# A minibinder on the strands of an Imm50 family immunity protein

The binder covers a patch of β-strands and neighboring loops on an Imm50 family immunity protein from Streptomycetaceae. This surface offers backbone groups for hydrogen bonding, along with hydrophobic, aromatic and charged side chains. All structures and binding effects described here come from computer prediction, not from experiments.

Target sequence: MTALYSELPPLEHLVLRSVHLSPYGAAVKLRVELPRFPDLAPPAWTEAGCDRFEAQIEFMGVGEDLRMRGVPDHTVVDIELAPFVESRERRITVTVSGPGLSLDFTAHAALRAGRLNAYRSSGADPYAARRWFESRLDQRLHPNQVLPPTTAKTFYER

Starting binder, 84 residues: MNYAPEIQRLRLDGRKALRITSKSEAILERVLARLIAENPGFDFEVRARRSPDGRFSIFDVFFSRKAGADPDDERATHIFFDFR

In silico complex, binder last:
Amino acid sequence: MTALYSELPPLEHLVLRSVHLSPYGAAVKLRVELPRFPDLAPPAWTEAGCDRFEAQIEFMGVGEDLRMRGVPDHTVVDIELAPFVESRERRITVTVSGPGLSLDFTAHAALRAGRLNAYRSSGADPYAARRWFESRLDQRLHPNQVLPPTTAKTFYER
Amino acid sequence: MNYAPEIQRLRLDGRKALRITSKSEAILERVLARLIAENPGFDFEVRARRSPDGRFSIFDVFFSRKAGADPDDERATHIFFDFR
């Protein structure tokens, strides 16, 4: 994220594409489209005519009190992070809110942004559009340039 | 929305579950059908009931990996659903 923007954007006016819940681990992944295309985009993205940018935001150590109300339908959301301490551990309250949608949970006070990718809006379907990835590993893992489920354990960590 | 589903992740009797709640049982059936279709690596058990005041239908959805699934396989470690 920091390599793509001269100044990190706030987590506001994001388009929430999907919510992925881990049944066995304490992880939640949010697939979001950012409202502004990166000003430091890789040249390959610009050369391909990309004008949209997505990230997957992963929260770990997610508490058992997760609640989602509503069903997203082209929902523009804000993500608010509120720090607190519990049992000597730094945590955050995560609130995702938009028209007709709320998602609330707690997590470790750390988050990762990954699977950074761009696409052309002229393709019409943001769920199936061809993707240009920031990471060479993602490019190798996704040779058809279609974004996999956001819950995939990635080779980033290897 | 009066019929918008509410989805909670919780533990029931020591088991991980999703509780889905709505005034409309038909909405819950559609959400459940989508969860099953999008997660073929899981087995699902559903306990259906009404809220104590009778105003809501409640599905408690239990899930487990299918036998022999690799714990590092994304299909065995995450449930995903395109919530829209």

Initially, the binder's strand 1 pairs with the target's L66 and M68, and its strand 5 with the target's L21. Substitutions are always in the binder. Each variant is built on and compared with the template, the best design so far.

## Strands 1 and 5 and their neighbors

The variant P5Y, Q8E, K16S is predicted to bind more weakly than the template. In the template, P5 makes a backbone hydrogen bond with the target's G70, Q8 lies against target R67, and K16 rests on target Y24 and bonds to its backbone. Serine may be too short to replace lysine, but the variant has no reliable pose, and the substitutions cannot be judged separately.

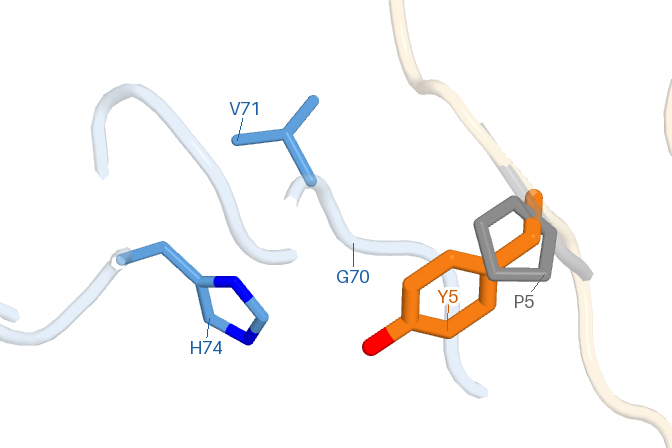
P5Y near target G70, V71 and H74, with the old side chain gray, the new one orange and target residues blue. Here and below, any dashes link polar atoms that lie close in one sampled model; the text counts only contacts that most of the models share.

Combining I7Y, F80M and F81Y gives a predicted loss. Binder I7 packs against the target's M68 and pairs with its backbone, F80 covers target H20, and F81 only grazes target V19 and H20. The tyrosines add polar hydroxyls and methionine removes a flat ring; with the new pose uncertain, any of these could matter.

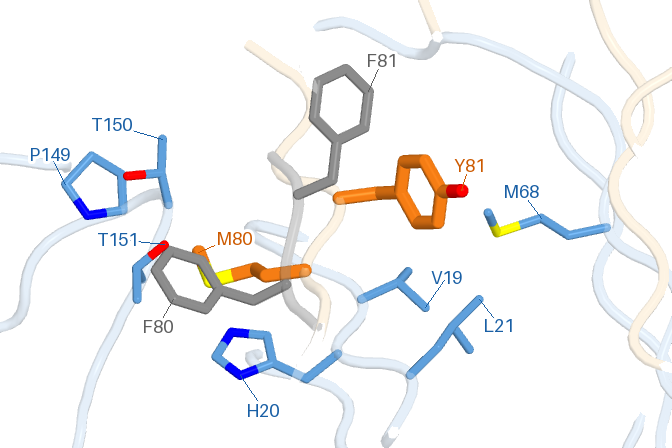
F80M and F81Y near target V19, H20, L21 and M68.

Together, E6I, F81E and F83V are predicted to weaken binding. Binder E6 forms salt bridges with the target's R67 and R69, which isoleucine cannot do. Valine offers less surface than F83 to target V19, M68 and P72, and glutamate at 81 brings a charge near target V19. These explanations are inferences, since the variant is not placed with confidence.

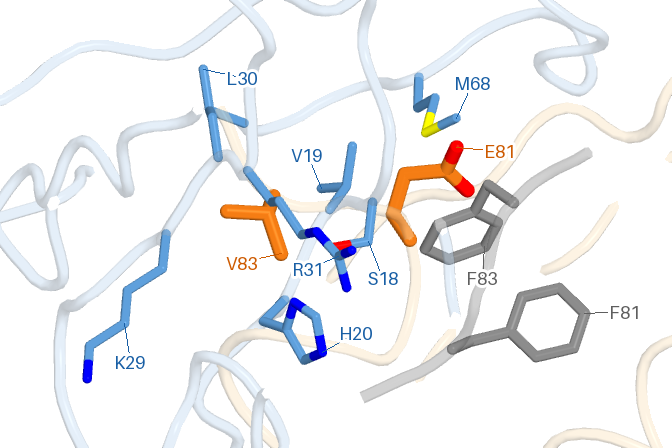
F83V and F81E, overlaid on the template's pose, near target V19, H20 and M68.

F83W alone is also predicted to bind more weakly. Tryptophan keeps the aromatic character that F83 presents to the target's V19, M68 and P72, yet no dependable pose emerges. Its larger ring system may fit this hydrophobic patch poorly.

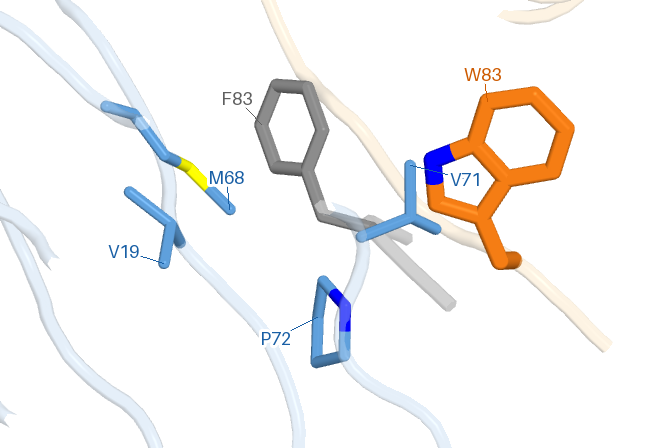
F83W, overlaid on the template's pose, near target V19, M68, V71 and P72.

T77V brings a predicted loss. In the template, this loop residue bonds through its backbone to the target's S22. Valine keeps that backbone and merely trades a hydroxyl for a methyl, so the contact does not explain the result, and the variant's placement is uncertain.

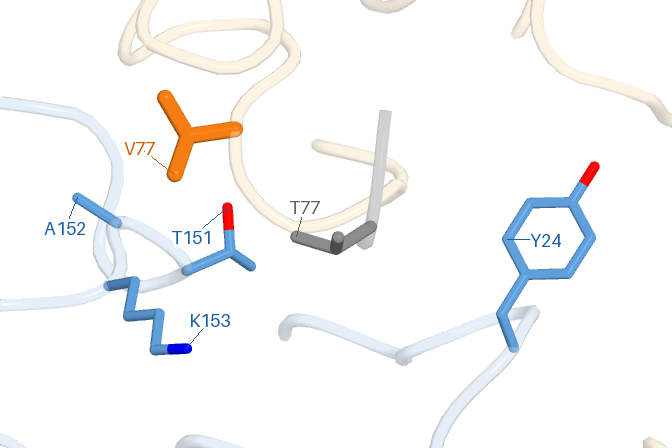
T77V, overlaid on the template's pose, near target Y24, T151, A152 and K153.

With I7Q, D82Y and R84F, the binder is predicted to bind far more weakly. Glutamine makes position 7 polar beside the target's M68, while aromatic rings replace the charged D82 and R84, which lie against target Y127. No trustworthy pose shows what the rings do, so the loss belongs to the combination.

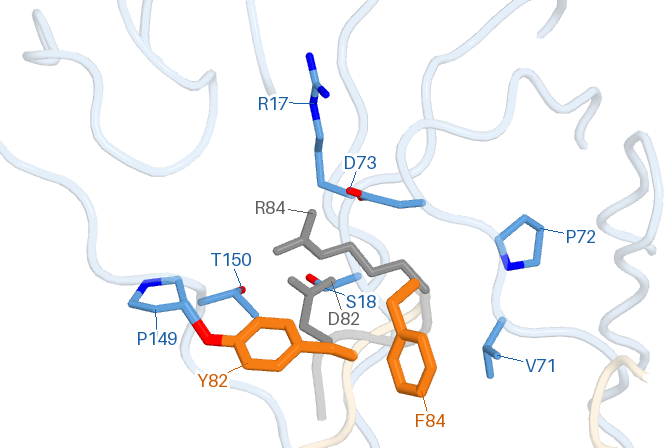
R84F and D82Y near target R17, S18, D73 and P149.

The set A4L, E6N, R65Q is predicted to weaken binding and leaves the pose unresolved. Binder A4 hardly reaches the target's G70, whereas R65 lies against target Y24 and bonds to it through its backbone. Asparagine at 6 gives up the charge that pairs with target R67 and R69, a plausible but unisolated cause.

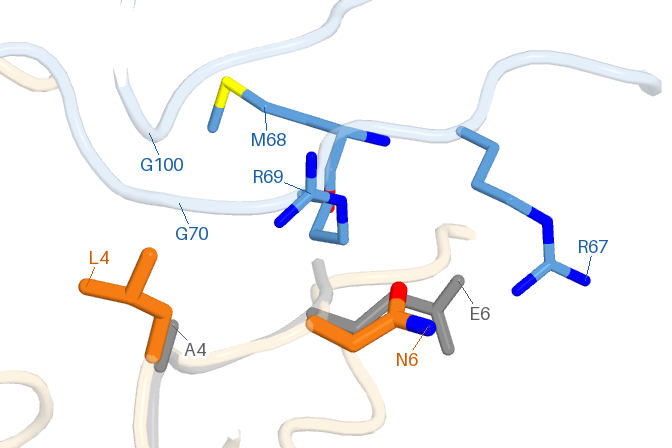
E6N and A4L near target R67, M68, R69 and G70.

A predicted loss follows from F42Y, E74I and I79Y. Binder F42 rests on the target's P23 and Y24, I79 touches target P23 and pairs with the backbone of target L21, and E74 has no stable partner. The tyrosines might crowd the region around target P23, although the prediction settles on no pose that could show this.

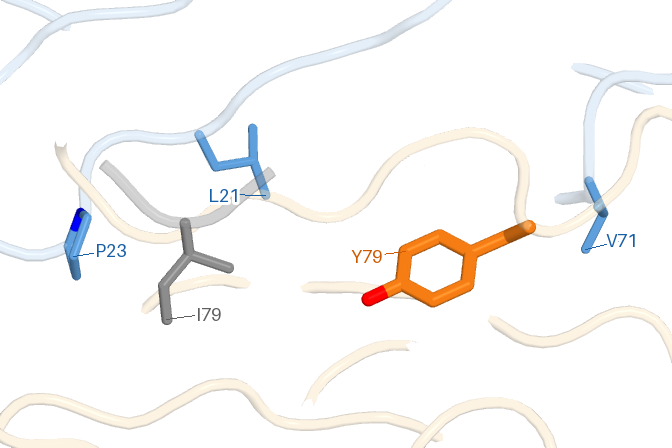
I79Y, overlaid on the template's pose, near target L21, P23 and V71.

## The rim and the contact with target M68

D72E leaves predicted binding essentially unchanged. Neither acid at this loop position contacts the target steadily, which fits the result. Elsewhere, binder P5 gains packing on target G70, while binder R9 loses its bond to target V62 and its packing on target L66, and binder R11 loses its salt bridge with target E64.

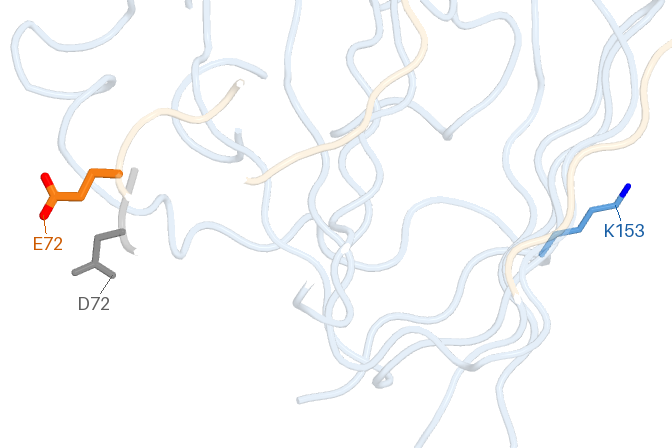
D72E near target K153.

K16R is predicted to bind about as tightly as the template. Arginine still lies on the target's Y24, while its hydrogen bond moves from the backbone of that residue to the backbone of target P23. One long, positive side chain apparently substitutes for the other. Binder R9 loses its contacts with target V62 and L66.

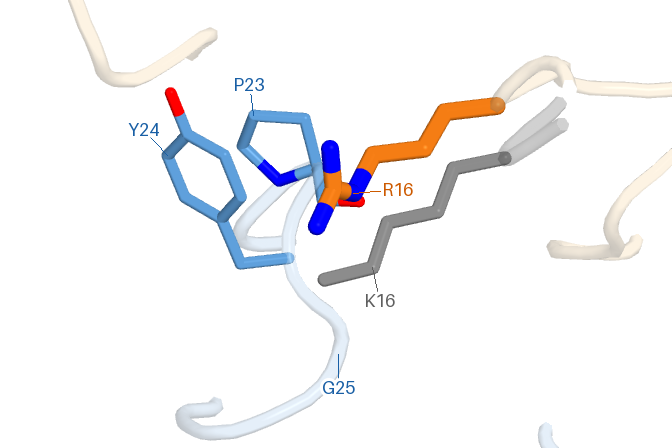
K16R near target P23, Y24 and G25.

On its own, I7Q is predicted to weaken binding, and the binder has no convincing pose. Glutamine could still make the backbone bond with the target's M68, so the likelier cost is the loss of isoleucine's hydrophobic packing on that methionine. The drop is smaller than with D82Y and R84F included, suggesting that one or both added to the earlier loss.

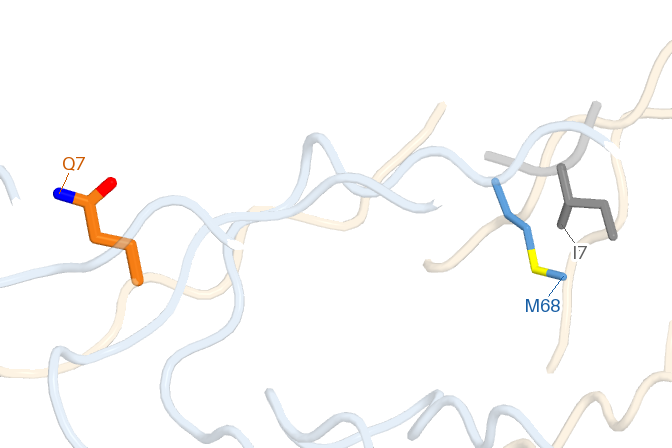
I7Q, overlaid on the template's pose, beside target M68.

E74A makes little predicted difference. Where glutamate has no steady partner, alanine touches the target's T151 and A152. Binder R9 again lets go of target V62 and L66, and this repeated loss at no apparent cost suggests that those contacts contribute little.

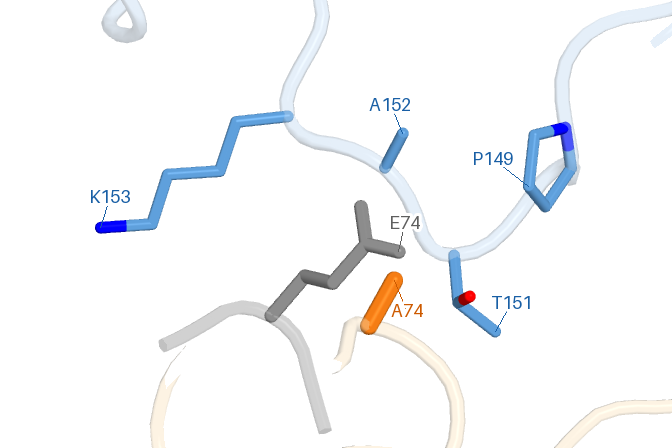
E74A near target P149, T151, A152 and K153.

## The target's loops and the strand near L66

K16H, A37R and D82F together give a large predicted gain, and this variant becomes the template. Histidine at 16 packs against the target's P23 as well as Y24, and bonds to the backbone of P23. Position 37 has no steady target contact before or after. Where D82 touches only target Y127, phenylalanine also reaches target S18, P149 and T150.

Elsewhere, binder R34 engages target V71 and binder P5 packs on target G70, while binder E6 loses its salt bridge with target R69 and binder R9 its bonds to target V62 and G63. Broader packing by the new rings is a reasonable explanation, but no substitution is isolated. D82Y was part of a large predicted loss, so an aromatic ring at 82 is no guarantee.

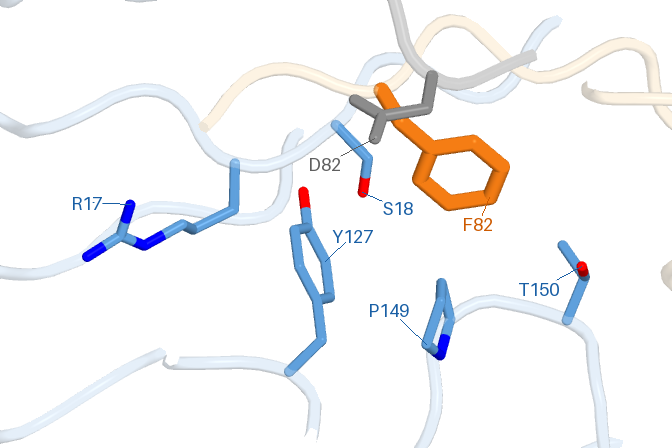
D82F near target S18, Y127, P149 and T150.

Adding R9P is predicted to strengthen binding, and it is carried forward into the template. The arginine's hydrogen bond to the backbone of the target's S22 gives way to proline packing on target L66, and binder F80 loses contact with target T150. Proline often disrupts strands because it lacks a backbone NH. Here, a compact, rigid, nonpolar residue may suit the leucine better than a flexible, charged one.

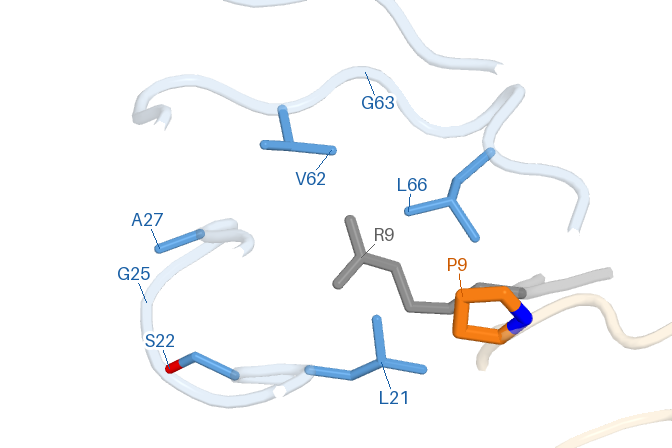
R9P near target L21, S22, V62 and L66.

## Strand 5 and the loop leading into it

For Q8R, T77R and F80I, predicted binding stays about level. Arginine at 8 lies on the target's R67 as glutamine does, despite the like charges, and isoleucine at 80 keeps the packing on target H20. Position 77 now only brushes target L21 through Y24 with either side chain. Binder R34 and F83 lose contact with target V71, while binder P5, E74 and F83 gain contacts with target V71, P148 and D73, respectively. The template is retained.

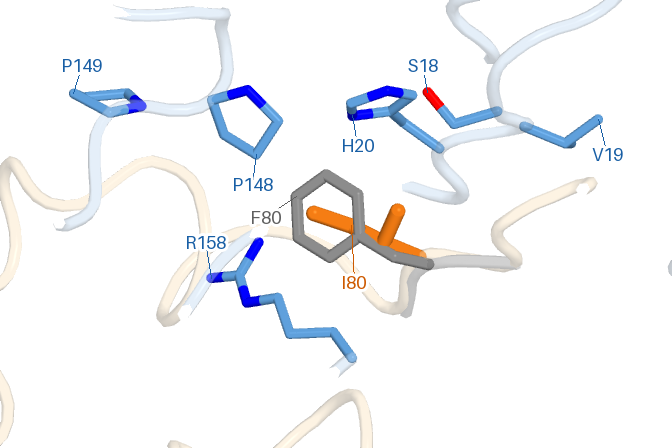
F80I near target S18, V19, H20 and P149.

F81S causes a large predicted loss. Although marginal in the starting design, F81 in this template packs against the target's L21, M68 and V71 and pairs with the backbone of target V19. The serine variant has no reliable pose, probably because a small polar side chain leaves that hydrophobic patch uncovered. Tyrosine and glutamate, both more polar than phenylalanine, also appeared here only in variants predicted to be weaker.

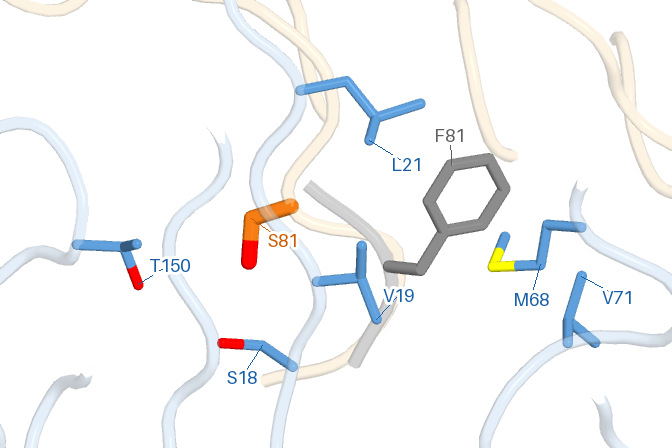
F81S near target V19, L21, M68 and V71.

The variant R34Q, E74D, F82P is predicted to bind much more weakly. Glutamine at 34 loses the arginine's packing on the target's V71 and its bonds to the backbone of target V71 and P72. In this template, E74 bonds to target H20 and forms a salt bridge with target K29; the shorter aspartate touches target T150 instead. Proline at 82 gives up packing on target S18 and Y127, merely skimming target R17, S18 and P72.

Binder F80 gains contact with target S18, but binder F83 leaves target V19 and binder R84 loses its backbone bonds to target R17 and D73. Proline may distort the end of strand 5, though the substitutions cannot be separated.

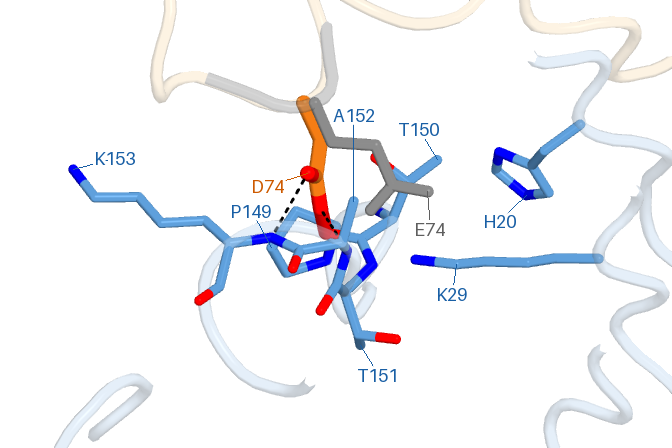
E74D near target H20, K29 and T150.

## The whole interface

The best design carries R9P, K16H, A37R and D82F. Its modelled interface is confident, and it is predicted to bind far more tightly than the starting design.

Final sequence: MNYAPEIQPLRLDGRHALRITSKSEAILERVLARLIRENPGFDFEVRARRSPDGRFSIFDVFFSRKAGADPDDERATHIFFFFR

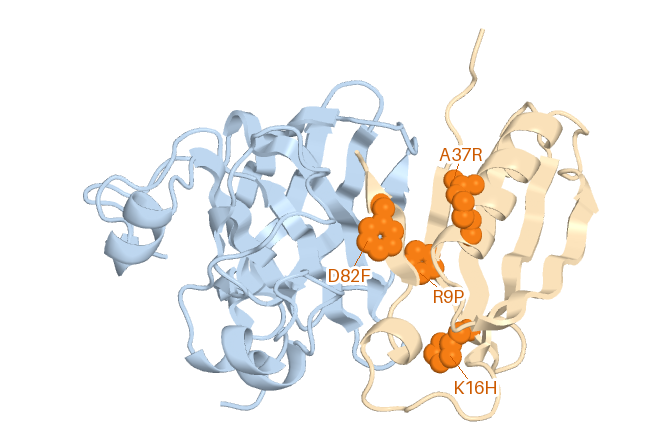
The final complex, with the target pale blue, the binder pale orange and the side chains that differ from the start as orange spheres.

The predictions favor a binder that pairs its backbone with the target's R17, V19, L21 and M68 and covers the adjoining hydrophobic surface. The clearest preferences are isoleucine at 7 against target M68, phenylalanine at 81 against target L21, M68 and V71, phenylalanine at 83 against target V19 and P72, and proline at 9 against target L66.

Support for histidine at 16 on target P23 and Y24, and phenylalanine at 82 on target S18 and Y127, comes only from combined substitutions. The same holds for the polar contacts of binder E6 with target R67, binder R34 with the backbone of target V71 and P72, and binder E74 with target H20 and K29. Binder positions 8, 72 and 80 appear to allow some latitude.

The predictions argue against polar replacements at 7 and 81, tryptophan at 83, valine at 77 in the starting design and, less certainly, proline at 82.